Design review of a nanobody against an Aspergillus RNase III domain protein

The surface this nanobody covers on its target, an RNase III domain-containing protein from Aspergillus, combines the N-terminus, a helical patch carrying both acidic and basic side chains, and a proline-rich loop. All structures here are modelled, and every gain, loss or tie is calculated rather than measured.

Target: MQSPRDFIEGAIAYNFKNKCIIDEAIQQTRNKRLAFLGDKVVALVIVDSWYRSKRSCGDGYKQLQNYASNRKLACQARGKHIDECIQPGPLNPLSSNPSIHSLATDVEAIVGAVWIDSGRNFGVVKGVMRRLELCPA

Starting nanobody: QVQLVESGGGLVQPRGSLRLSCAASGFTSSIYRMSWYRQAPGKEREMVSTIMIRFGFTNYSDSVKGRFTISRDNAKNTVYLHMNSLKPEDTAVYYCNASTRGAYPWGQGTQVTVSS

Folding the sequences together gives this model.
């Protein structure tokens, strides 16, 4: 029987060396700093690919909008069942719909965790992002 | 649309046992987590236990760990909270909650009273 952490490792094809950092990334009340870092890492991977293609800056902004939007991040989290692995925060006292922003934050936190755990290994992070379909093939 | 109905609450003596049920209906295939929360008079609602549907993993608050067990039937439409070694501080309204991709529906609650 897989733990939520083991499921995520399979879904992104990356095994964390430091289990504490992935546990932090999936804890909704503790993952905001990792998500802030991960947001920039996601953008870097997309912009790096764009730069190599020698396309215009306008195309670069479109790539960021297409692959790094909160809607795209949340869609991929749901498609890979990563949303099911996120540990609940404090009480849910209201019957509110799940937040696209919250799921996007969760995905960014996982990418941030990979960045740190891999020793800032660009190729590893790019591989994770390709597995999540968050960058061009 | 998922609806949740709790049952099984009542009056029980200290160190007694009780089993709560939460029956889910509607689009139950969308449920990925089911949970029990409780709220005592004048206190904030707090998590008691949760079960993750895909993985079968369970979690418990420290206050109930070792005394309460969450379980799910073979049909996967009903979860139970088996409460043992009950204490007066367990007196509360117990609520069932589900996590779906569209909403976090709540049941109406069932009263558990542990008399001293």
């Amino acid at each position: 029987m897989q733990s939520p952490r083991d499921f995520i490792e399979g879904a992104i094809a990356y095994n964390f060396k430091n289990k504490c950092i992935i546990d932090e990334a999936i804890q909704q009340t503790r993952n905001k700093r990792l998500a802030f870092l991960g947001d920039k890492v996601v953008a870097l991977v997309i912009v790096d690919s764009w730069y190599r293609s020698k396309r215009s800056c306008g195309d670069g902004y479109k790539q960021l909008q297409n692959y790094a939007s909160n809607r795209k991040l949340a869609c991929q989290a749901r498609g890979k069942h990563i949303d099911e692995c996120i540990q609940p925060g404090p009480l849910n006292p209201l019957s509110s719909n799940p937040s696209i922003h919250s799921l996007a934050t969760d995905v960014e936190a996982i990418v941030g965790a990979v960045w740190i755990d891999s020793g800032r290994n660009f190729g590893v992070v790019k591989g994770v992002m390709r597995r999540l379909e968050l960058c061009p093939a | 649309q998922v609806q949740l109905v709790e049952s099984g609450g009542g009056l029980v003596q200290p160190r007694g046992s009780l089993r709560l049920s939460c029956a889910a209906s509607g689009f139950t295939s969308s449920i990925y987590r089911m949970s029990w929360y409780r709220q005592a008079p004048g206190k904030e609602r707090e998590m008691v236990s949760t079960i993750m549907i895909r993985f079968g993993f369970t979690n418990y608050s420290d206050s109930v760990k070792g005394r309460f067990t969450i379980s799910r039937d073979n049909a996967k439409n009903t979860v139970y909270l088996h409460m043992n070694s009950l204490k007066p501080e367990d007196t509360a309204v117990y609520y069932c909650n589900a996590s779906t991709r569209g909403a976090y529906p709540w049941g109406q609650g069932t009263q558990v009273t542990v008399s001293s």

Numbering is sequential along each chain, with no antibody scheme applied. Every swap is in the nanobody, and each mutant is compared with the parent sequence, meaning the best design up to that point.

The first mutant carries Phe55Thr in CDR2, where the phenylalanine lies against the target's Pro4, Phe7 and Cys85. The predicted effect is positive, and the swap is kept. Thr55 rests on the target's Gln2 and hydrogen-bonds to its backbone, while the nanobody's Arg101 loses a salt bridge to target Glu84. The new polar link may make up for the missing ring.

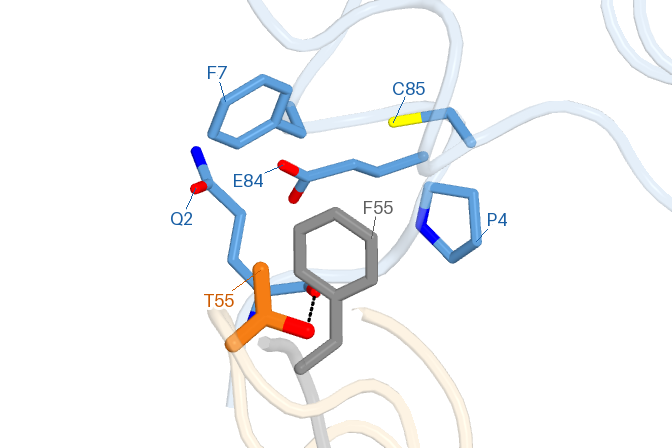
Phe55Thr among target Gln2, Pro4, Phe7, Glu84 and Cys85, with the old side chain gray, the new one orange and the target blue. In every panel, a dashed line is a polar contact in that particular model; the text counts only contacts that most of the models share.

The next mutant combines Thr55Phe with Arg101Gln and Ala103Leu in CDR3. Thr55 bonds to the target's Gln2, and Ala103 grazes its Asn97 and Pro98. Arg101 forms a salt bridge with target Asp83 and bonds to the backbone of Arg78, despite their like charges. The modelled interaction gets much weaker, and no reliable pose emerges. Losing the arginine's charge is a plausible cause, though this mutant cannot separate the swaps.

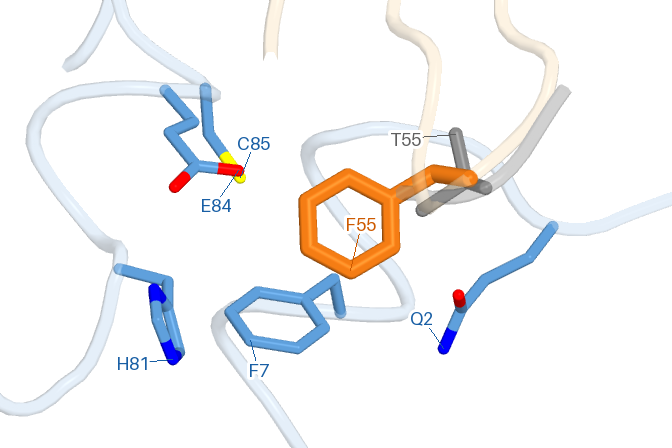
Thr55Phe with target Gln2, Phe7, His81, Glu84 and Cys85.

Tyr32Phe in CDR1 comes with Thr100Val and Gly102Asp in CDR3. Tyr32 leans on the target's Glu84, Thr100 brushes its Pro98, and Gly102 lightly meets Asn97 and Pro98. The result is a large predicted loss, with no dependable placement of the nanobody. Two hydroxyls disappear and an acid arrives, but the contacts do not reveal which matters.

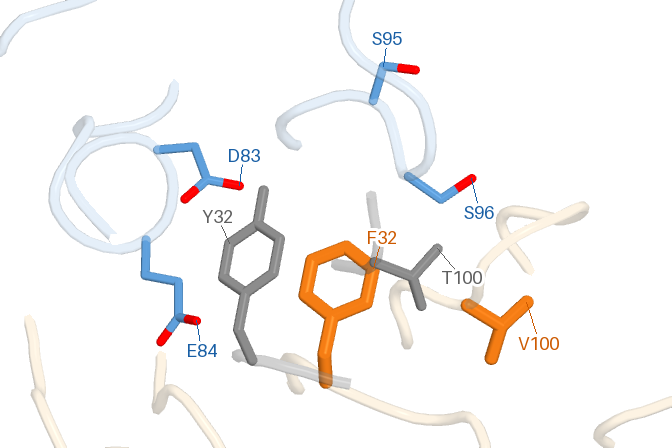
Tyr32Phe and Thr100Val with target Asp83, Glu84, Ser95 and Ser96.

Arg54Gln, Arg101Gln and Tyr104His span CDR2 and CDR3. Arg54 touches the target's Phe7, hydrogen-bonds to His81 and pairs with Glu84. Arg101 pairs with target Asp83, and Tyr104 lies along the loop at Leu94 and Ser96 to Pro98. This set is predicted to diminish binding sharply, leaving the pose uncertain. Neutralizing both arginines probably deprives the target's acids of their partners.

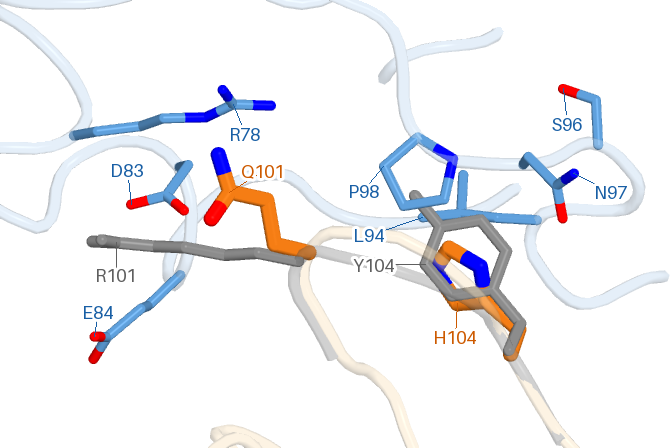
Arg101Gln and Tyr104His, overlaid on the parent's pose, with target Arg78, Asp83, Glu84, Leu94 and Ser96 to Pro98.

Another mutant joins Met52Phe and Phe57Asp in CDR2 with Gly102Glu. Met52 sits against the target's Pro4 and Cys85, Phe57 covers Gln2 to Pro4, and Gly102 skims Asn97 and Pro98. The predicted effect is strongly negative, and the complex cannot be modelled with confidence. A rigid ring at 52 may fit poorly, or the added acids may disagree with an acid-bearing surface.

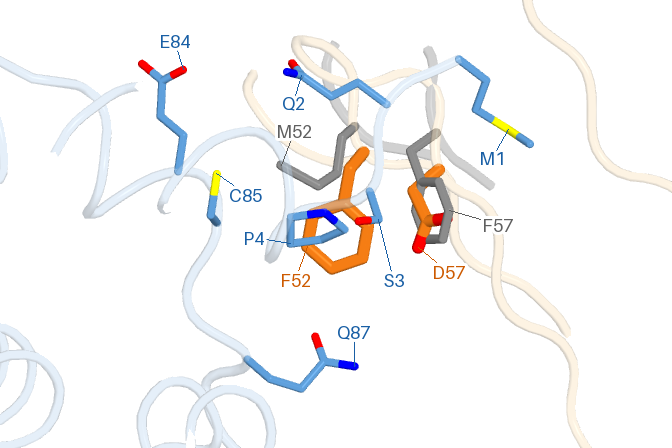
Phe57Asp and Met52Phe with target Met1 to Pro4, Glu84, Cys85 and Gln87.

Arg101Gln alone replaces the side chain that touches the target's Arg78 and pairs with Asp83. The modelled interaction becomes far weaker, without a trustworthy pose. Glutamine can hydrogen-bond but is shorter and uncharged, so reach and positive charge appear important here. This swap could by itself account for the earlier losses that include it.

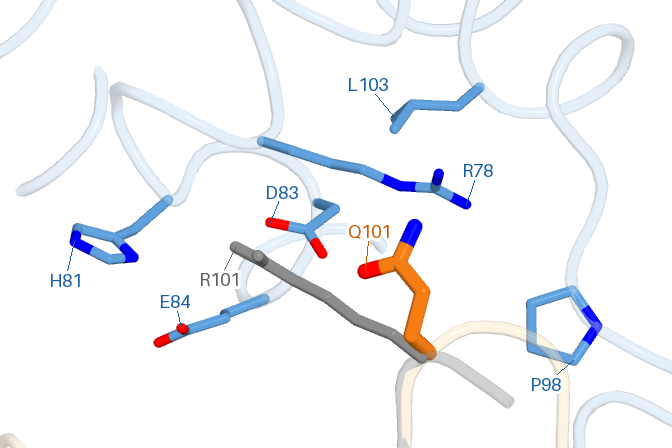
Arg101Gln, overlaid on the parent's pose, with target Arg78, His81, Asp83, Glu84 and Pro98.

Gly56Met in CDR2 and Gly102Lys add side chains at the edge of the interface, where Gly56 just reaches the target's Met1 and Gly102 its Asn97 and Pro98. The pair is predicted to boost binding, and both swaps enter the parent sequence. The new residues make the same faint contacts, which leaves the gain unexplained. Added positive charge or reduced loop flexibility could contribute.

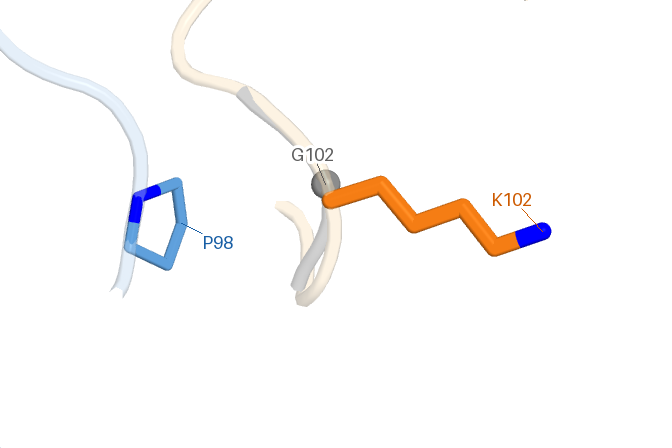
Gly102Lys beside target Pro98.

Tyr32Ile, Met52Leu and Tyr104Gln alter all three CDRs. The old residues touch, respectively, the target's Glu84, its Pro4 and Cys85, and its loop at Leu94 and Ser96 to Pro98. A large predicted loss follows, with no convincing pose. Removing two aromatic rings may leave too little surface in contact.

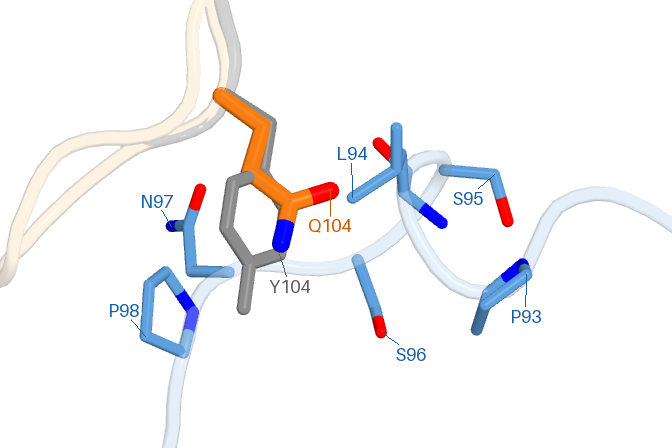
Tyr104Gln, overlaid on the parent's pose, with target Pro93 to Pro98.

Tyr104Gln by itself removes the ring lying along that same target loop. Its predicted effect is strongly negative, and the nanobody's position is again unresolved. This parent sequence seems to depend on the tyrosine's broad contact, so the preceding loss says little about Ile32 or Leu52.

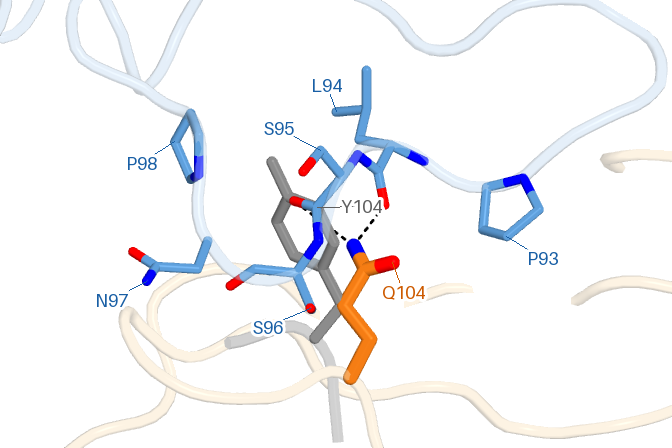
Tyr104Gln with the target loop from Pro93 to Pro98.

Thr55Phe alone exchanges the threonine bonded to the target's Gln2 for the original residue. The modelled interaction gets weaker. Phe55 returns to target Pro4, Phe7 and Cys85, but the hydrogen bond goes, and the nanobody's Phe57 also leaves Gln2. In this background, holding the N-terminus appears to be worth more than the ring's packing.

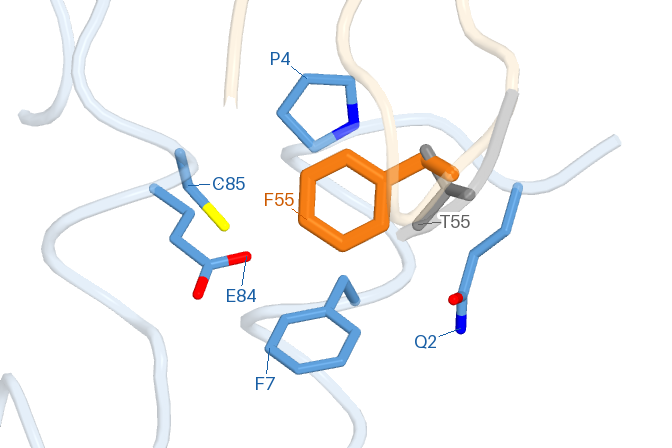
Thr55Phe with target Gln2, Pro4, Phe7, Glu84 and Cys85.

Met52Leu, Thr55Phe and Tyr104Asn arrive together. Met52 touches the target's Pro4 and Cys85, Thr55 holds Gln2, and Tyr104 covers Leu94 and Ser96 to Pro98. The outcome is a predicted gain, and all three are carried forward. Leu52 keeps the methionine's partners, Phe55 meets target Ser3, Pro4, Phe7 and Cys85, and Asn104 lies against Ser96 with a hydrogen bond between their backbones. The nanobody's Tyr32, Arg33 and Met47 pick up target Asp83, Pro88 and Pro90, respectively, while Phe57 releases Met1 to Ser3. A slightly different seating may explain why Phe55 and a ringless residue at 104 are now acceptable, but no swap can be credited individually.

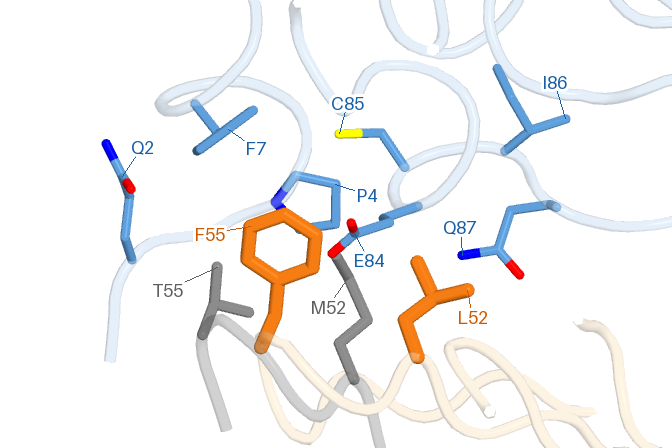
Thr55Phe and Met52Leu with target Gln2, Pro4, Phe7 and Glu84 to Gln87.

Phe57Thr is next combined with Ser99Thr and Ala103Leu in CDR3. Phe57 rests on the target's Pro4, the nanobody's Ser99 has no lasting contact, and Ala103 grazes target Ser96 and Pro98. The combination is predicted to diminish binding. Thr57 still meets Pro4, Thr99 finds no steady partner, and Leu103 remains peripheral. The nanobody's Leu52 trades target Pro4 for Gln87 and Arg54 lets go of His81, though neither change clearly explains the loss.

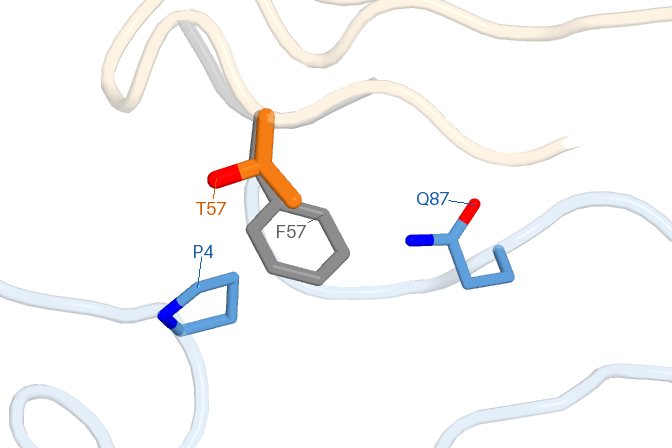
Phe57Thr with target Pro4 and Gln87.

Tyr32Ile, Arg101Gln and Ala103Leu make up another mutant. Tyr32 lies on the target's Asp83 and Glu84, Arg101 now pairs with both acids and touches Arg78, and Ala103 brushes the loop. The predicted effect is negative. Ile32 retains the tyrosine's partners and Leu103 makes only light contact, but Gln101 keeps just a backbone hydrogen bond with target Arg78. The nanobody's Arg54 also loses its bond to His81. The missing salt bridges are the likeliest cause, consistent with Arg101Gln alone.

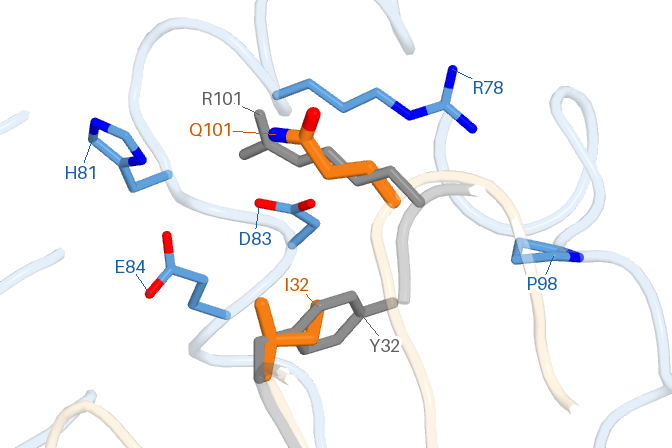
Arg101Gln and Tyr32Ile with target Arg78, His81, Asp83, Glu84 and Pro98.

Phe57Thr on its own shrinks the side chain resting on the target's Pro4. Predicted binding is essentially unchanged, and the parent sequence stays. Thr57 keeps that contact, while the nanobody's Leu52 leaves Pro4 and Arg54 leaves His81. Those contacts therefore look dispensable, and the earlier loss with Thr57 probably involves Ser99Thr, Ala103Leu or their combination with it.

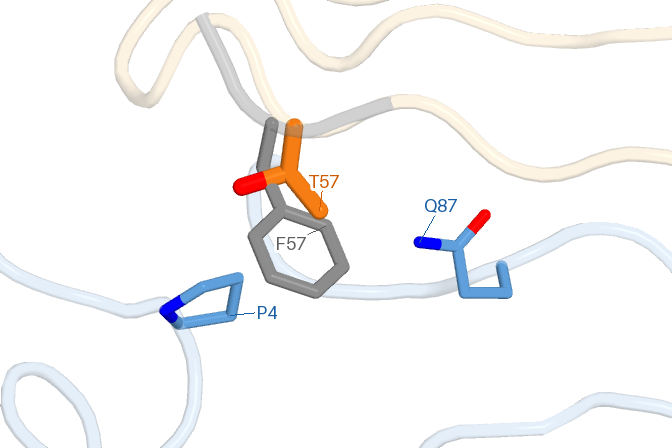
Phe57Thr alongside target Pro4 and Gln87.

Phe57Thr also appears with Ala103Leu and Asn104Gln. Phe57 touches the target's Pro4, Ala103 skims Ser96 and Pro98, and Asn104 bonds to Ser96 through the backbone. The modelled interaction gets stronger, and this mutant becomes the parent sequence. Thr57 and Leu103 make only glancing contacts, while Gln104 preserves the backbone bond and reaches target Pro98. In the framework, Tyr37 bonds to the backbone of target Gly89 and joins Trp106 against Leu91, although Met47 releases Pro90 and Leu52 leaves Pro4. A better fit to the loop may underlie the gain. Gln104 is accommodated here despite its earlier predicted loss, so its effect evidently depends on the surrounding sequence.

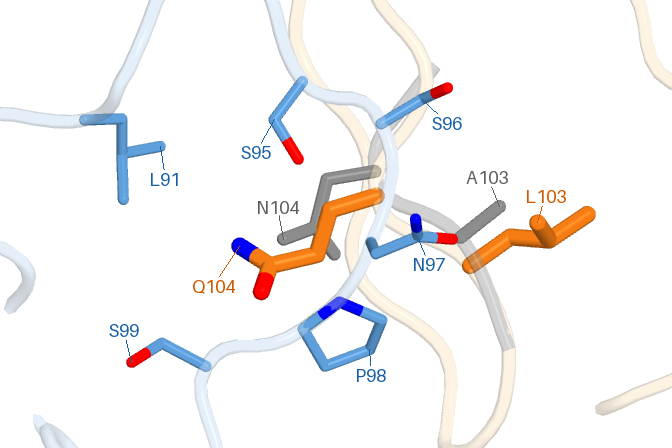
Asn104Gln and Ala103Leu with target Leu91 and Ser95 to Ser99.

Lys102Ile replaces a charged residue that only grazes the target's Asn97 and Pro98. A predicted loss results, so lysine stays. Ile102 just reaches Pro98. The nanobody's Tyr37 shifts from target Leu91 to Asn92, Met47 regains Pro90, Arg45 leaves Pro93, and Arg101 loses its bond to the Arg78 backbone. The lysine may act indirectly, through its charge or the shape of CDR3.

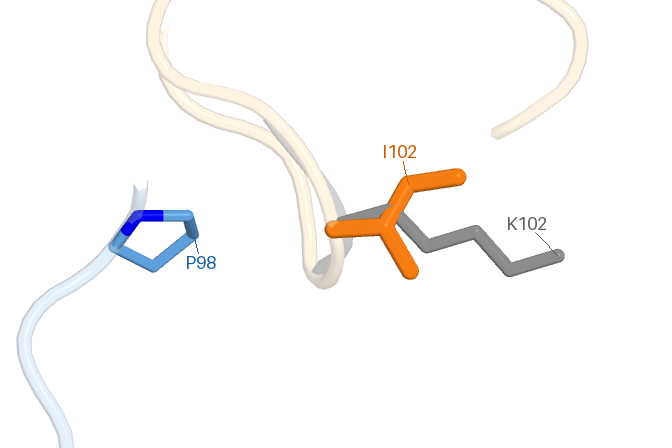
Lys102Ile beside target Pro98.

The best design overall carries Met52Leu, Gly56Met, Phe57Thr, Gly102Lys, Ala103Leu and Tyr104Gln, with position 55 back at phenylalanine. It shows a large predicted gain over the start, and its interface is modelled with confidence.

Final nanobody: QVQLVESGGGLVQPRGSLRLSCAASGFTSSIYRMSWYRQAPGKEREMVSTILIRFMTTNYSDSVKGRFTISRDNAKNTVYLHMNSLKPEDTAVYYCNASTRKLQPWGQGTQVTVSS

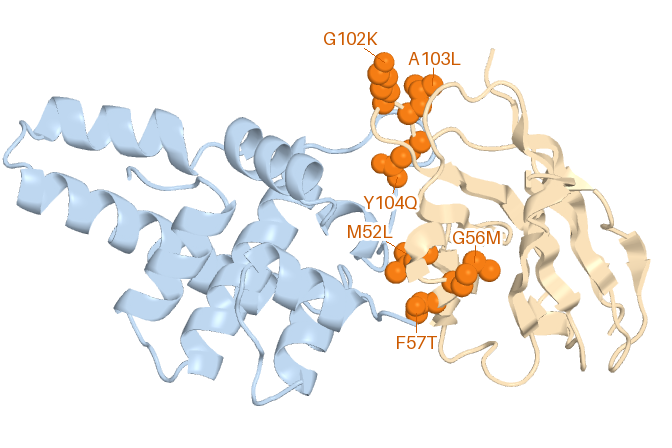
The whole final complex, with the target pale blue, the nanobody pale orange and side chains that differ from the start as orange spheres.

For this target, the predictions favor long, positively charged side chains facing Asp83 and Glu84. The nanobody's Arg101 has the clearest support, with Arg54 also pairing with Glu84 and Tyr32 lying over both acids. The target's nonpolar patch of Pro4, Phe7 and Cys85 suits Phe55 with Leu52 beside it, although threonine at 55 is preferred in the earlier backgrounds. Position 57 can do without a ring.

The target's proline-rich loop favors backbone hydrogen bonds combined with packing on Pro88, Leu91, Pro93 and Pro98, supplied by the nanobody's Arg33, Gln104 and framework residues Tyr37 and Trp106. At position 102, lysine is favored over isoleucine. The predictions argue against neutralizing Arg101 and, less firmly, against acids at 57 or 102, which appear only alongside other swaps. Choices at 55 and 104 should be judged with the rest of the sequence, since the same residue can feature in a predicted loss in one background and a predicted gain in another.